Fitting an antibody to a charged site on a DUF503 protein

The site on this bacterial DUF503 domain-containing protein poses a mixed chemical problem. Its helices display both positive and negative side chains, beside a proline-bearing loop and a strand with exposed backbone. An antibody Fv must accommodate all of these at once. The complexes described here are computer models, and every binding outcome is a prediction rather than a measurement.

Target sequence: MFFTVVEFELGIPGSKTLKDKRKVVLSVITRLKSRYNIAIAEERKDERAERARFYFVTLNSSERELDSTLSKIEDYLSNLPNAVLLSYQRESMLIEEF

Starting antibody: VH: QVQLQQSGADLVRPGASVKLSCTASGFTLDTGTLHWVKQRPEQGLEWIGRILLFNGKAKYAPKFQDKATLTADTSSNTAYLQLSSLTSEDTAVYYCGRNNIFESWGQGTTLTVSS VL: DIVMTQSQKLMSTSVGDRVSITCKASQIIDDELAWYQQKPGQSPKPLIYLASTRNTGVPDRFTGSGSGTDFTLTINNVQSDDLADYFCLQYFDNPLTFGAGTKLELK

Folding the sequences together gives this model.
Amino acid sequence: MFFTVVEFELGIPGSKTLKDKRKVVLSVITRLKSRYNIAIAEERKDERAERARFYFVTLNSSERELDSTLSKIEDYLSNLPNAVLLSYQRESMLIEEF
Amino acid sequence: QVQLQQSGADLVRPGASVKLSCTASGFTLDTGTLHWVKQRPEQGLEWIGRILLFNGKAKYAPKFQDKATLTADTSSNTAYLQLSSLTSEDTAVYYCGRNNIFESWGQGTTLTVSS
Amino acid sequence: DIVMTQSQKLMSTSVGDRVSITCKASQIIDDELAWYQQKPGQSPKPLIYLASTRNTGVPDRFTGSGSGTDFTLTINNVQSDDLADYFCLQYFDNPLTFGAGTKLELK
């Protein structure tokens, strides 16, 4: 079983309030969860209105399918019309003892 | 003023390679995404690919996978589209486009491939 | 690849009219569609994203509608400055793909 954790950060041009940021964050989380089998959360300690940091986890029995999913998520984030992908970092591991 | 300034028109021979440039002013090419698009009158607009500026990783449309190479140089604030093994089918206007694919476009570079 | 079809290649209109330009996707793309305006010798200008959201500086007379596969750009009270080519773009999946365009001209 392959498991991965991804950290990514979005810039949100024109976001001036935490309310502006919330709208974008909720949209991204909702769309990713509807399209991909992931558990995702925003880092809430970052109070900057123009930036949002996320963590998500996913797993797959096929490393190839896991890599494909992570690539598709990166593509979706890179094509966002109202946000800018600032970073996308992943770490995968093989789970042998579960 | 935020602008993407592309290199001037170029005339090249078949079989050669060319490197088209796209330089940012008013902002830094260090994050976000830069796209490249080919335009021909009869074939319309075709997406070539994009480069992620934070890590320099590129992806291409399948038909450009063996034709195009995307790079970026943060020290010169310039991105590049290299086209190899040029043919008459590569004669087109080439655009770079910043982030969100809607935010801003360069003015275009006309490439002519002629014997 | 997702094919974007603009069935109207050329549309003739008059100043003050209402014009609707259509775009159809070969598969469901939700609302991940954009519209561009292009005048001769110029780069594309962004009009609409997320099917219906106007870009900054785009007049209210430009409206986008639709979701799923069928999308429409409507120009109310057409001005002479609106005479251009109009393209749709899907950004639902790579490769990104454009419609062939619709040219708007005066009668």

Residues are numbered sequentially along each chain. Antibody residues are labelled heavy-chain or light-chain, and the partners they contact belong to the target.

The first mutant is heavy-chain Gly32→Leu + Asn100→Phe. Gly32 hydrogen-bonds backbone to backbone with target Leu85, and Asn100 rests on Pro81. The predicted verdict against the starting design is unfavorable. Leu32 loses the backbone bond and only grazes Val84, while Phe100 finds no stable partner. Bulk may fit poorly at either position, so the starting design stays.

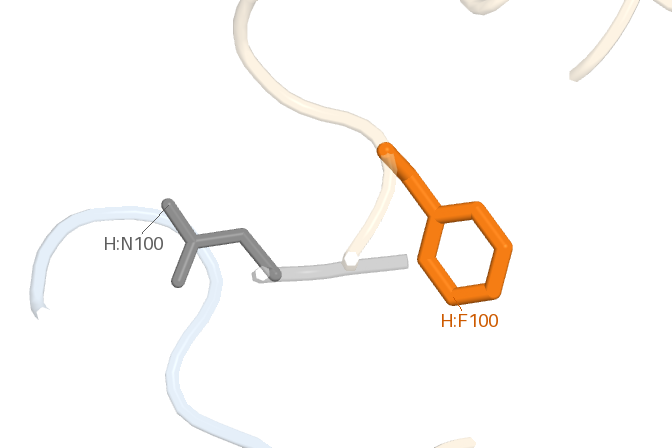
Heavy-chain Asn100→Phe, with the old binder overlaid on the new pose, the old side chain gray and the new orange; target residues, blue in these close-ups, are too distant to appear. Here and below, any dashes link polar atoms that lie close in one sampled model; the description keeps to bonds found in a majority of the models.

Light-chain Asp31→Trp + Tyr49→Arg replaces a salt bridge to target Arg31 and a ring lying against Pro81. For this binder, the pair is predicted to hinder binding severely. The mutant cannot be placed reliably, so its contacts are unknown. Removing a negative charge and adding a positive one may be costly near the target's arginines.

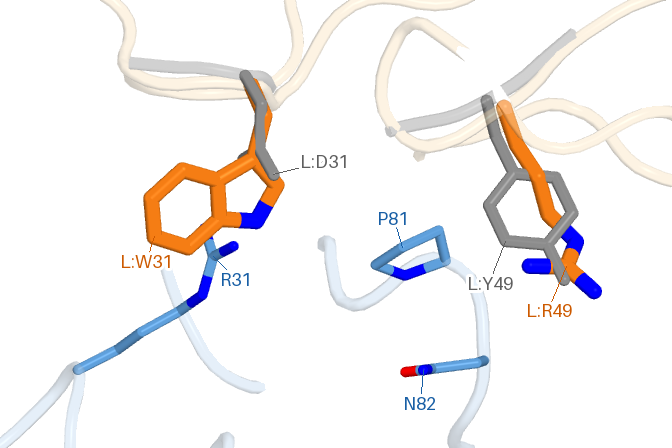
Light-chain Tyr49→Arg + Asp31→Trp, overlaid on the earlier pose beside target Arg31, Pro81 and Asn82.

Next comes heavy-chain Phe54→Tyr + Ile101→Pro + light-chain Tyr49→Trp. Phe54 lies along the target strand from Leu85 to Tyr88, Ile101 has no steady partner, and Tyr49 touches Pro81. In the model, this mutant should bind more tightly than the best design so far. Tyr54 keeps part of the strand packing and hydrogen-bonds to Glu74 and the Tyr88 backbone. Trp49 still meets Pro81, and Pro101 makes no lasting contact. The added hydroxyl is a plausible cause, though not an isolated one. All three swaps carry forward.

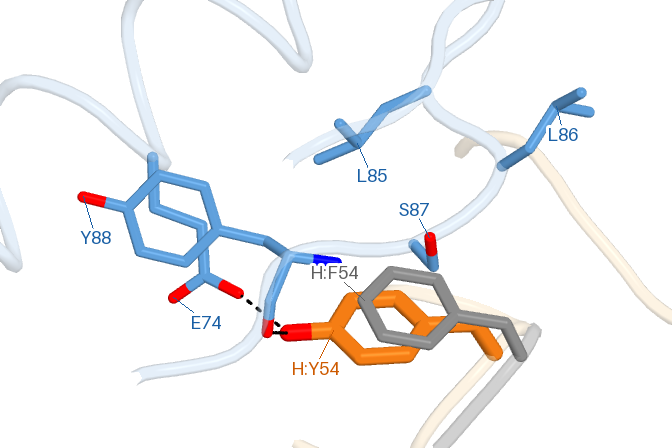
Heavy-chain Phe54→Tyr with target Glu74 and Leu85 through Tyr88.

Light-chain Glu32→Tyr + Leu50→Tyr alters a residue salt-bridged to target Arg31 and Arg35, and another touching Pro81. According to the prediction, this mutant binds better than the best design so far. Tyr32 hydrogen-bonds to Arg31 and Tyr76 and packs against Arg35 and Tyr76, while Tyr50 spans Arg31 and Pro81. Aromatic rings lie well against arginine and proline, which may outweigh the lost salt bridges. Both swaps are kept.

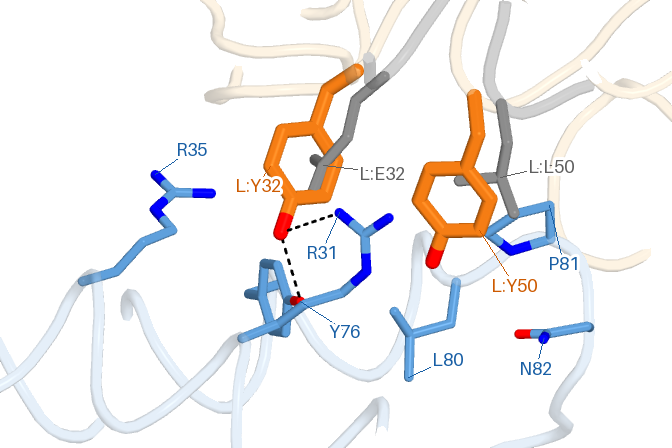
Light-chain Glu32→Tyr + Leu50→Tyr with target Arg31, Arg35, Tyr76 and Pro81.

In heavy-chain Thr31→Ser + light-chain Leu96→Pro, the outgoing threonine leans on target Leu86 and the leucine brushes Asn79. In silico, the pair should lower affinity. Both replacements keep those contacts, but heavy-chain Thr33 loses its hydrogen bond to the Ser78 backbone, perhaps through a small loop adjustment. Neither swap is kept.

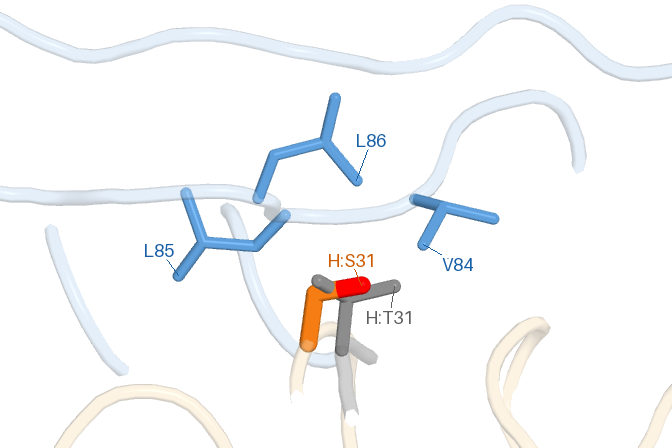
Heavy-chain Thr31→Ser beside target Val84, Leu85 and Leu86.

Heavy-chain Thr33→Pro + light-chain Tyr50→Trp changes that Ser78 partner and the ring spanning Arg31 and Pro81. Predicted affinity is heavily compromised. The antibody shifts, neither new residue holds a contact, and the heavy chain loses its bonds to the Leu85 and Tyr88 backbones. Proline cannot donate a hydrogen bond and tryptophan needs more room, so either could be responsible.

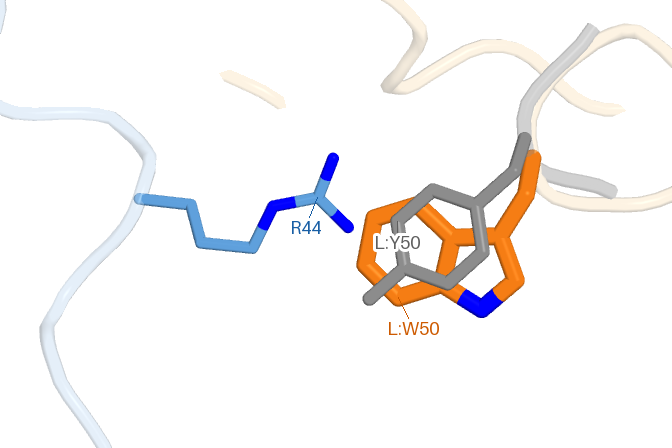
Light-chain Tyr50→Trp, with the old binder overlaid on the new pose near target Arg44.

Heavy-chain Gly32→Asn + light-chain Phe92→Met + Leu96→Phe follows. Gly32 pairs with target Leu85, Phe92 packs on Arg35 and bonds to it through backbone, and Leu96 skims Asn79. The computed verdict is strongly unfavorable. Phe96 settles against Asn79, but Met92 scarcely reaches Arg35, and Asn32 loses the Leu85 bond. Leucine there also lost it, suggesting that this close approach leaves little room for a side chain.

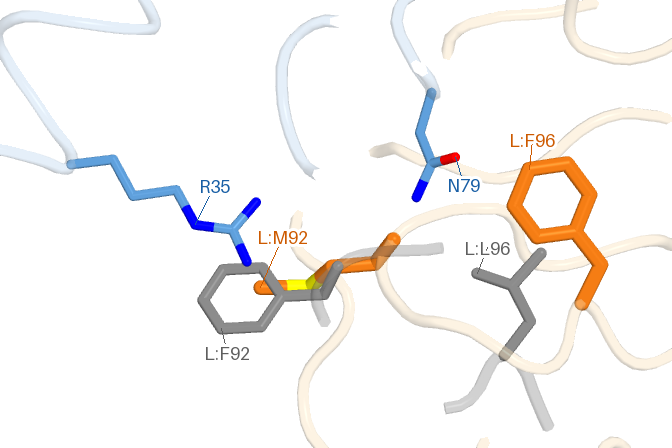
Light-chain Phe92→Met + Leu96→Phe with target Arg35 and Asn79.

Heavy-chain Arg50→Met + Glu103→Gln replaces a salt bridge to target Asp75 and a residue with no regular contact. For this binder, the change is expected to hinder binding. Met50 packs against Asp75 and Ser78, and Gln103 bonds to the Pro81 backbone. These gains probably cannot repay the lost charge pair and the heavy-chain Thr33 bond, which also disappears.

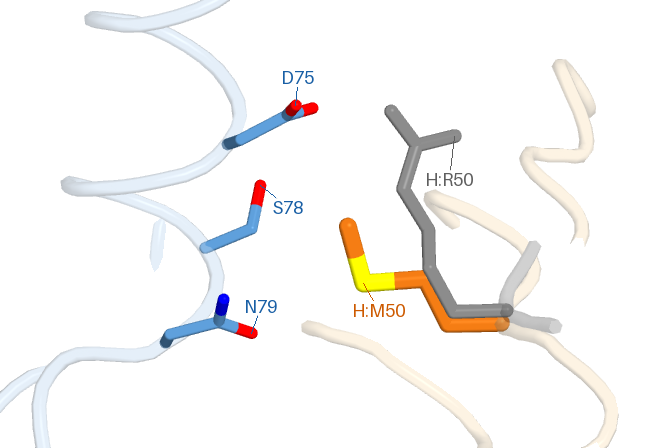
Heavy-chain Arg50→Met with target Asp75, Ser78 and Asn79.

In heavy-chain Leu52→Tyr + light-chain Tyr91→Lys, the original residues rest on target Glu74 and Pro81, respectively. The modelled mutant should bind far less tightly than the best design so far. Tyr52 adds hydrogen bonds to Asp75 and Ser78, but Lys91 only skims the Pro81 loop. Heavy-chain Gly32 switches from Leu85 to Leu86, and the bonds to the Ser78 and Tyr88 backbones vanish. The new contacts seem to come at the expense of established ones.

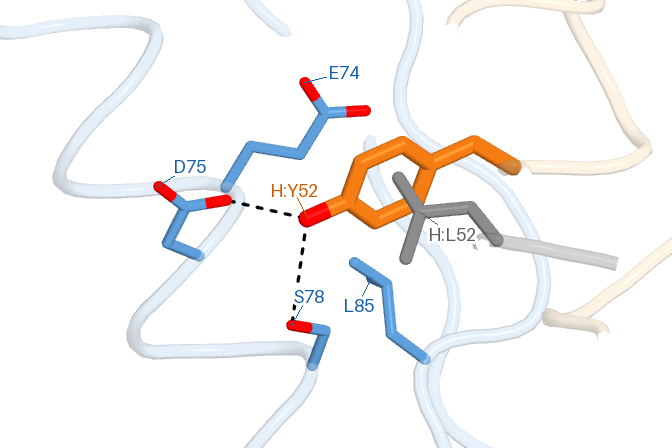
Heavy-chain Leu52→Tyr with target Glu74, Asp75, Ser78 and Leu85.

Heavy-chain Tyr54→Phe + light-chain Tyr50→Leu restores two starting residues, replacing tyrosines that bond to target Glu74 and Tyr88 and cover Arg31 and Pro81, respectively. The prediction has this mutant binding much worse than the best design so far. Phe54 lines the strand without hydrogen bonds, and Leu50 reaches only Pro81. This supports the value of the tyrosines together, without separating their shares.

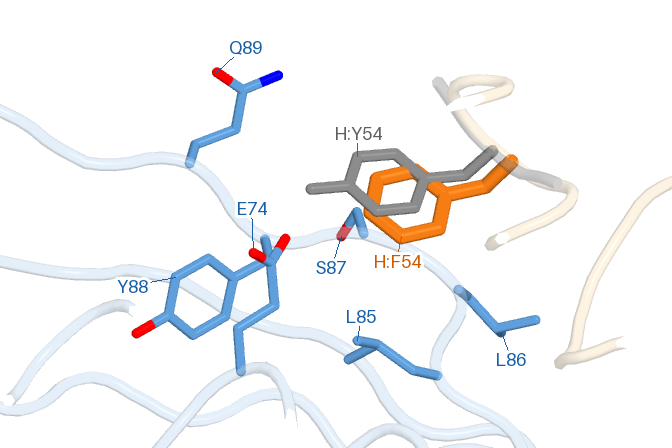
Heavy-chain Tyr54→Phe with target Glu74 and Leu85 through Gln89.

Heavy-chain Thr33→Val + light-chain Tyr50→Thr again changes the residue bonded to target Ser78 and the ring over Arg31 and Pro81. In silico, affinity should fall sharply. Val33 hardly meets Ser78, Thr50 hardly meets Pro81, and the Leu85 backbone bond is lost. Valine has threonine's shape without its hydroxyl, while threonine is probably too short to stand in for a ring.

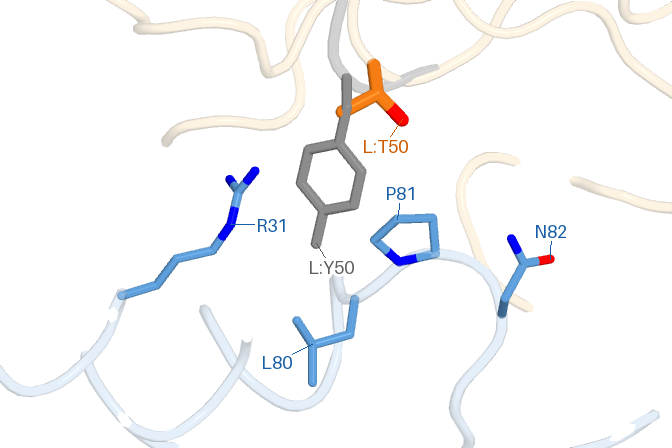
Light-chain Tyr50→Thr with target Arg31, Leu80, Pro81 and Asn82.

Next is heavy-chain Asn100→Gly + light-chain Trp49→Tyr. Asn100 now bonds to the target Asn79 backbone and touches Pro81, while Trp49 lies on Pro81 and Asn82. Predicted affinity is improved. Gly100 lightly skirts Ser78 through Asn82, and Tyr49 keeps Pro81 while hydrogen-bonding to Asn82. Glycine may let the loops nestle together, fitting the earlier result with phenylalanine, although the tyrosine could also explain the gain. Both swaps carry forward.

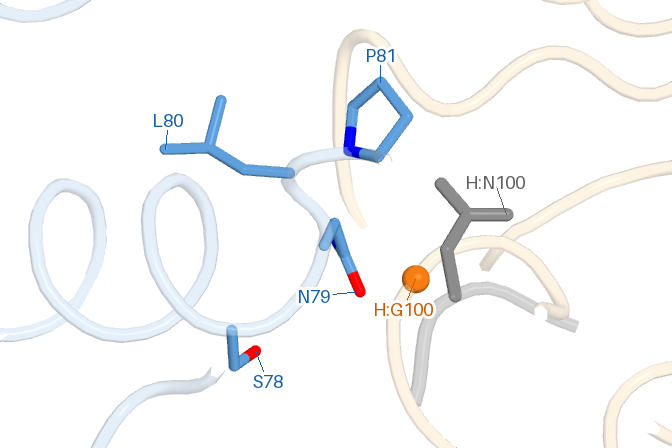
Heavy-chain Asn100→Gly beside target Ser78 through Pro81.

Heavy-chain Leu52→Arg + light-chain Tyr50→Trp + Tyr91→Thr changes residues touching target Glu74, Arg31 with Pro81, and Pro81, respectively. The modelled verdict is very unfavorable. Arg52 forms salt bridges with Glu74 and Asp75, and Trp50 retains its partners, but Thr91 loses contact. As with tyrosine at heavy-chain 52, the bonds to the Ser78 and Tyr88 backbones disappear. A larger residue there may displace its neighbors, though both mutants also remove light-chain Tyr91.

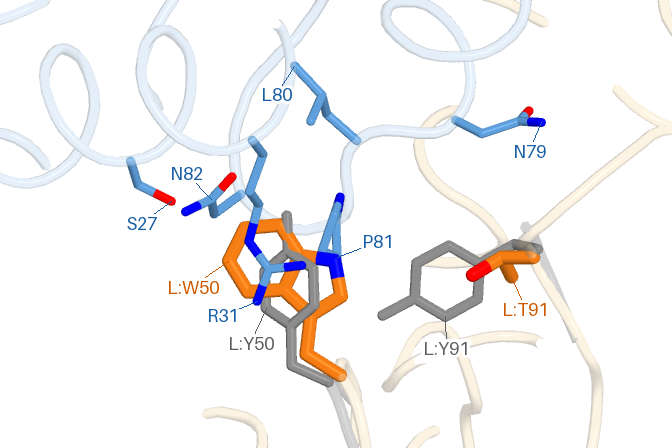
Light-chain Tyr50→Trp + Tyr91→Thr with target Arg31 and Asn79 through Asn82.

Heavy-chain Thr33→Val + light-chain Tyr32→Glu + Tyr50→Leu replaces the hydroxyl bonded to target Ser78 and the rings engaging Arg31, Arg35, Tyr76 and Pro81. For this binder, the combination is predicted to hinder binding. Val33 packs without a hydrogen bond, Glu32 regains its salt bridges but leaves Tyr76, and Leu50 touches only Pro81. Charge pairing apparently does not make up for these losses.

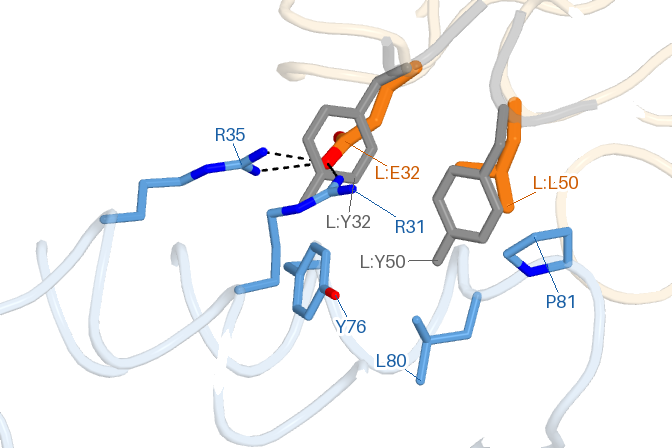
Light-chain Tyr32→Glu + Tyr50→Leu with target Arg31, Arg35, Tyr76 and Pro81.

In heavy-chain Tyr54→Glu + light-chain Tyr49→Phe, the first tyrosine lines the target strand and bonds to Glu74 and Tyr88, and the second meets Pro81 and bonds to Asn82. This mutant is expected to bind less tightly than the best design so far. Glu54 touches Ser87 and bonds to Gln89, while Phe49 keeps only packing. Lost hydrogen bonds and a negative charge near Glu74 are likely costs.

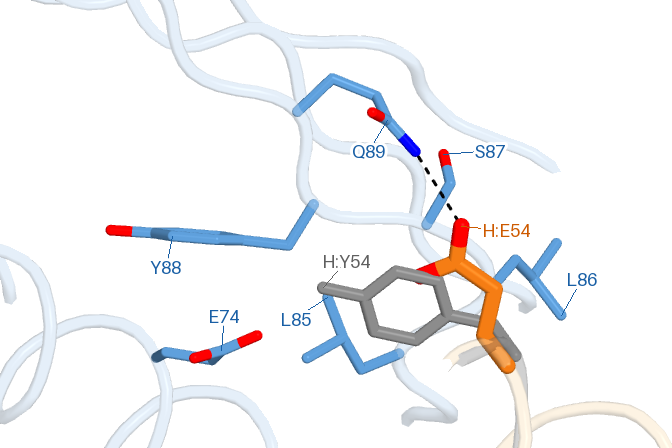
Heavy-chain Tyr54→Glu with target Glu74 and Leu85 through Gln89.

The best design overall carries heavy-chain Phe54→Tyr + Asn100→Gly + Ile101→Pro and light-chain Glu32→Tyr + Leu50→Tyr, with light-chain Tyr49 restored. It is predicted to bind far better than the start, and in its confidently modelled interface heavy-chain Pro101 also rests on target Pro81.

Final antibody: VH: QVQLQQSGADLVRPGASVKLSCTASGFTLDTGTLHWVKQRPEQGLEWIGRILLYNGKAKYAPKFQDKATLTADTSSNTAYLQLSSLTSEDTAVYYCGRNGPFESWGQGTTLTVSS VL: DIVMTQSQKLMSTSVGDRVSITCKASQIIDDYLAWYQQKPGQSPKPLIYYASTRNTGVPDRFTGSGSGTDFTLTINNVQSDDLADYFCLQYFDNPLTFGAGTKLELK

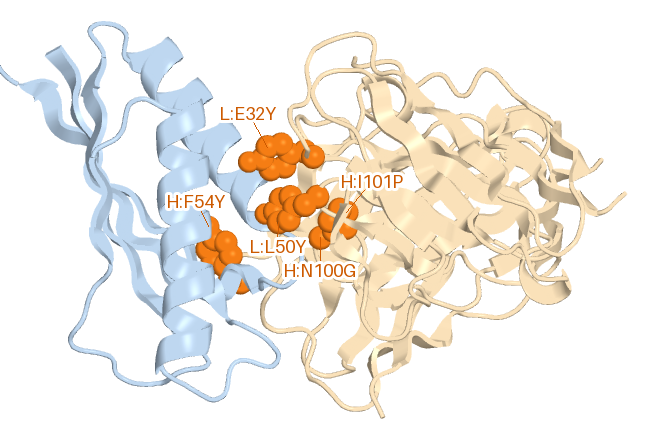
The final complex, with the target pale blue, the antibody pale orange and side chains that differ from the start as orange spheres.

Although every swap was tested in company, the predictions favor a consistent pattern. Target Pro81 suits a surround of rings, supplied by light-chain Tyr49, Tyr50 and Tyr91, with a small glycine at heavy-chain 100. Arg31 and Arg35 suit aromatic light-chain Tyr32 and Phe92, flanked by acidic Asp31 and Asp93. Asp75 wants positive partners, here heavy-chain Arg50 and Lys59. The strand and adjoining helix favor heavy-chain Gly32 for backbone pairing, Thr33 for its hydroxyl, and Tyr54 for both packing and hydrogen bonding. The predictions argue against side chains at heavy-chain 32, added bulk at heavy-chain 52 or 100, stripping rings or acid from the light-chain contacts, and new contacts that cost existing bonds to the target's backbone.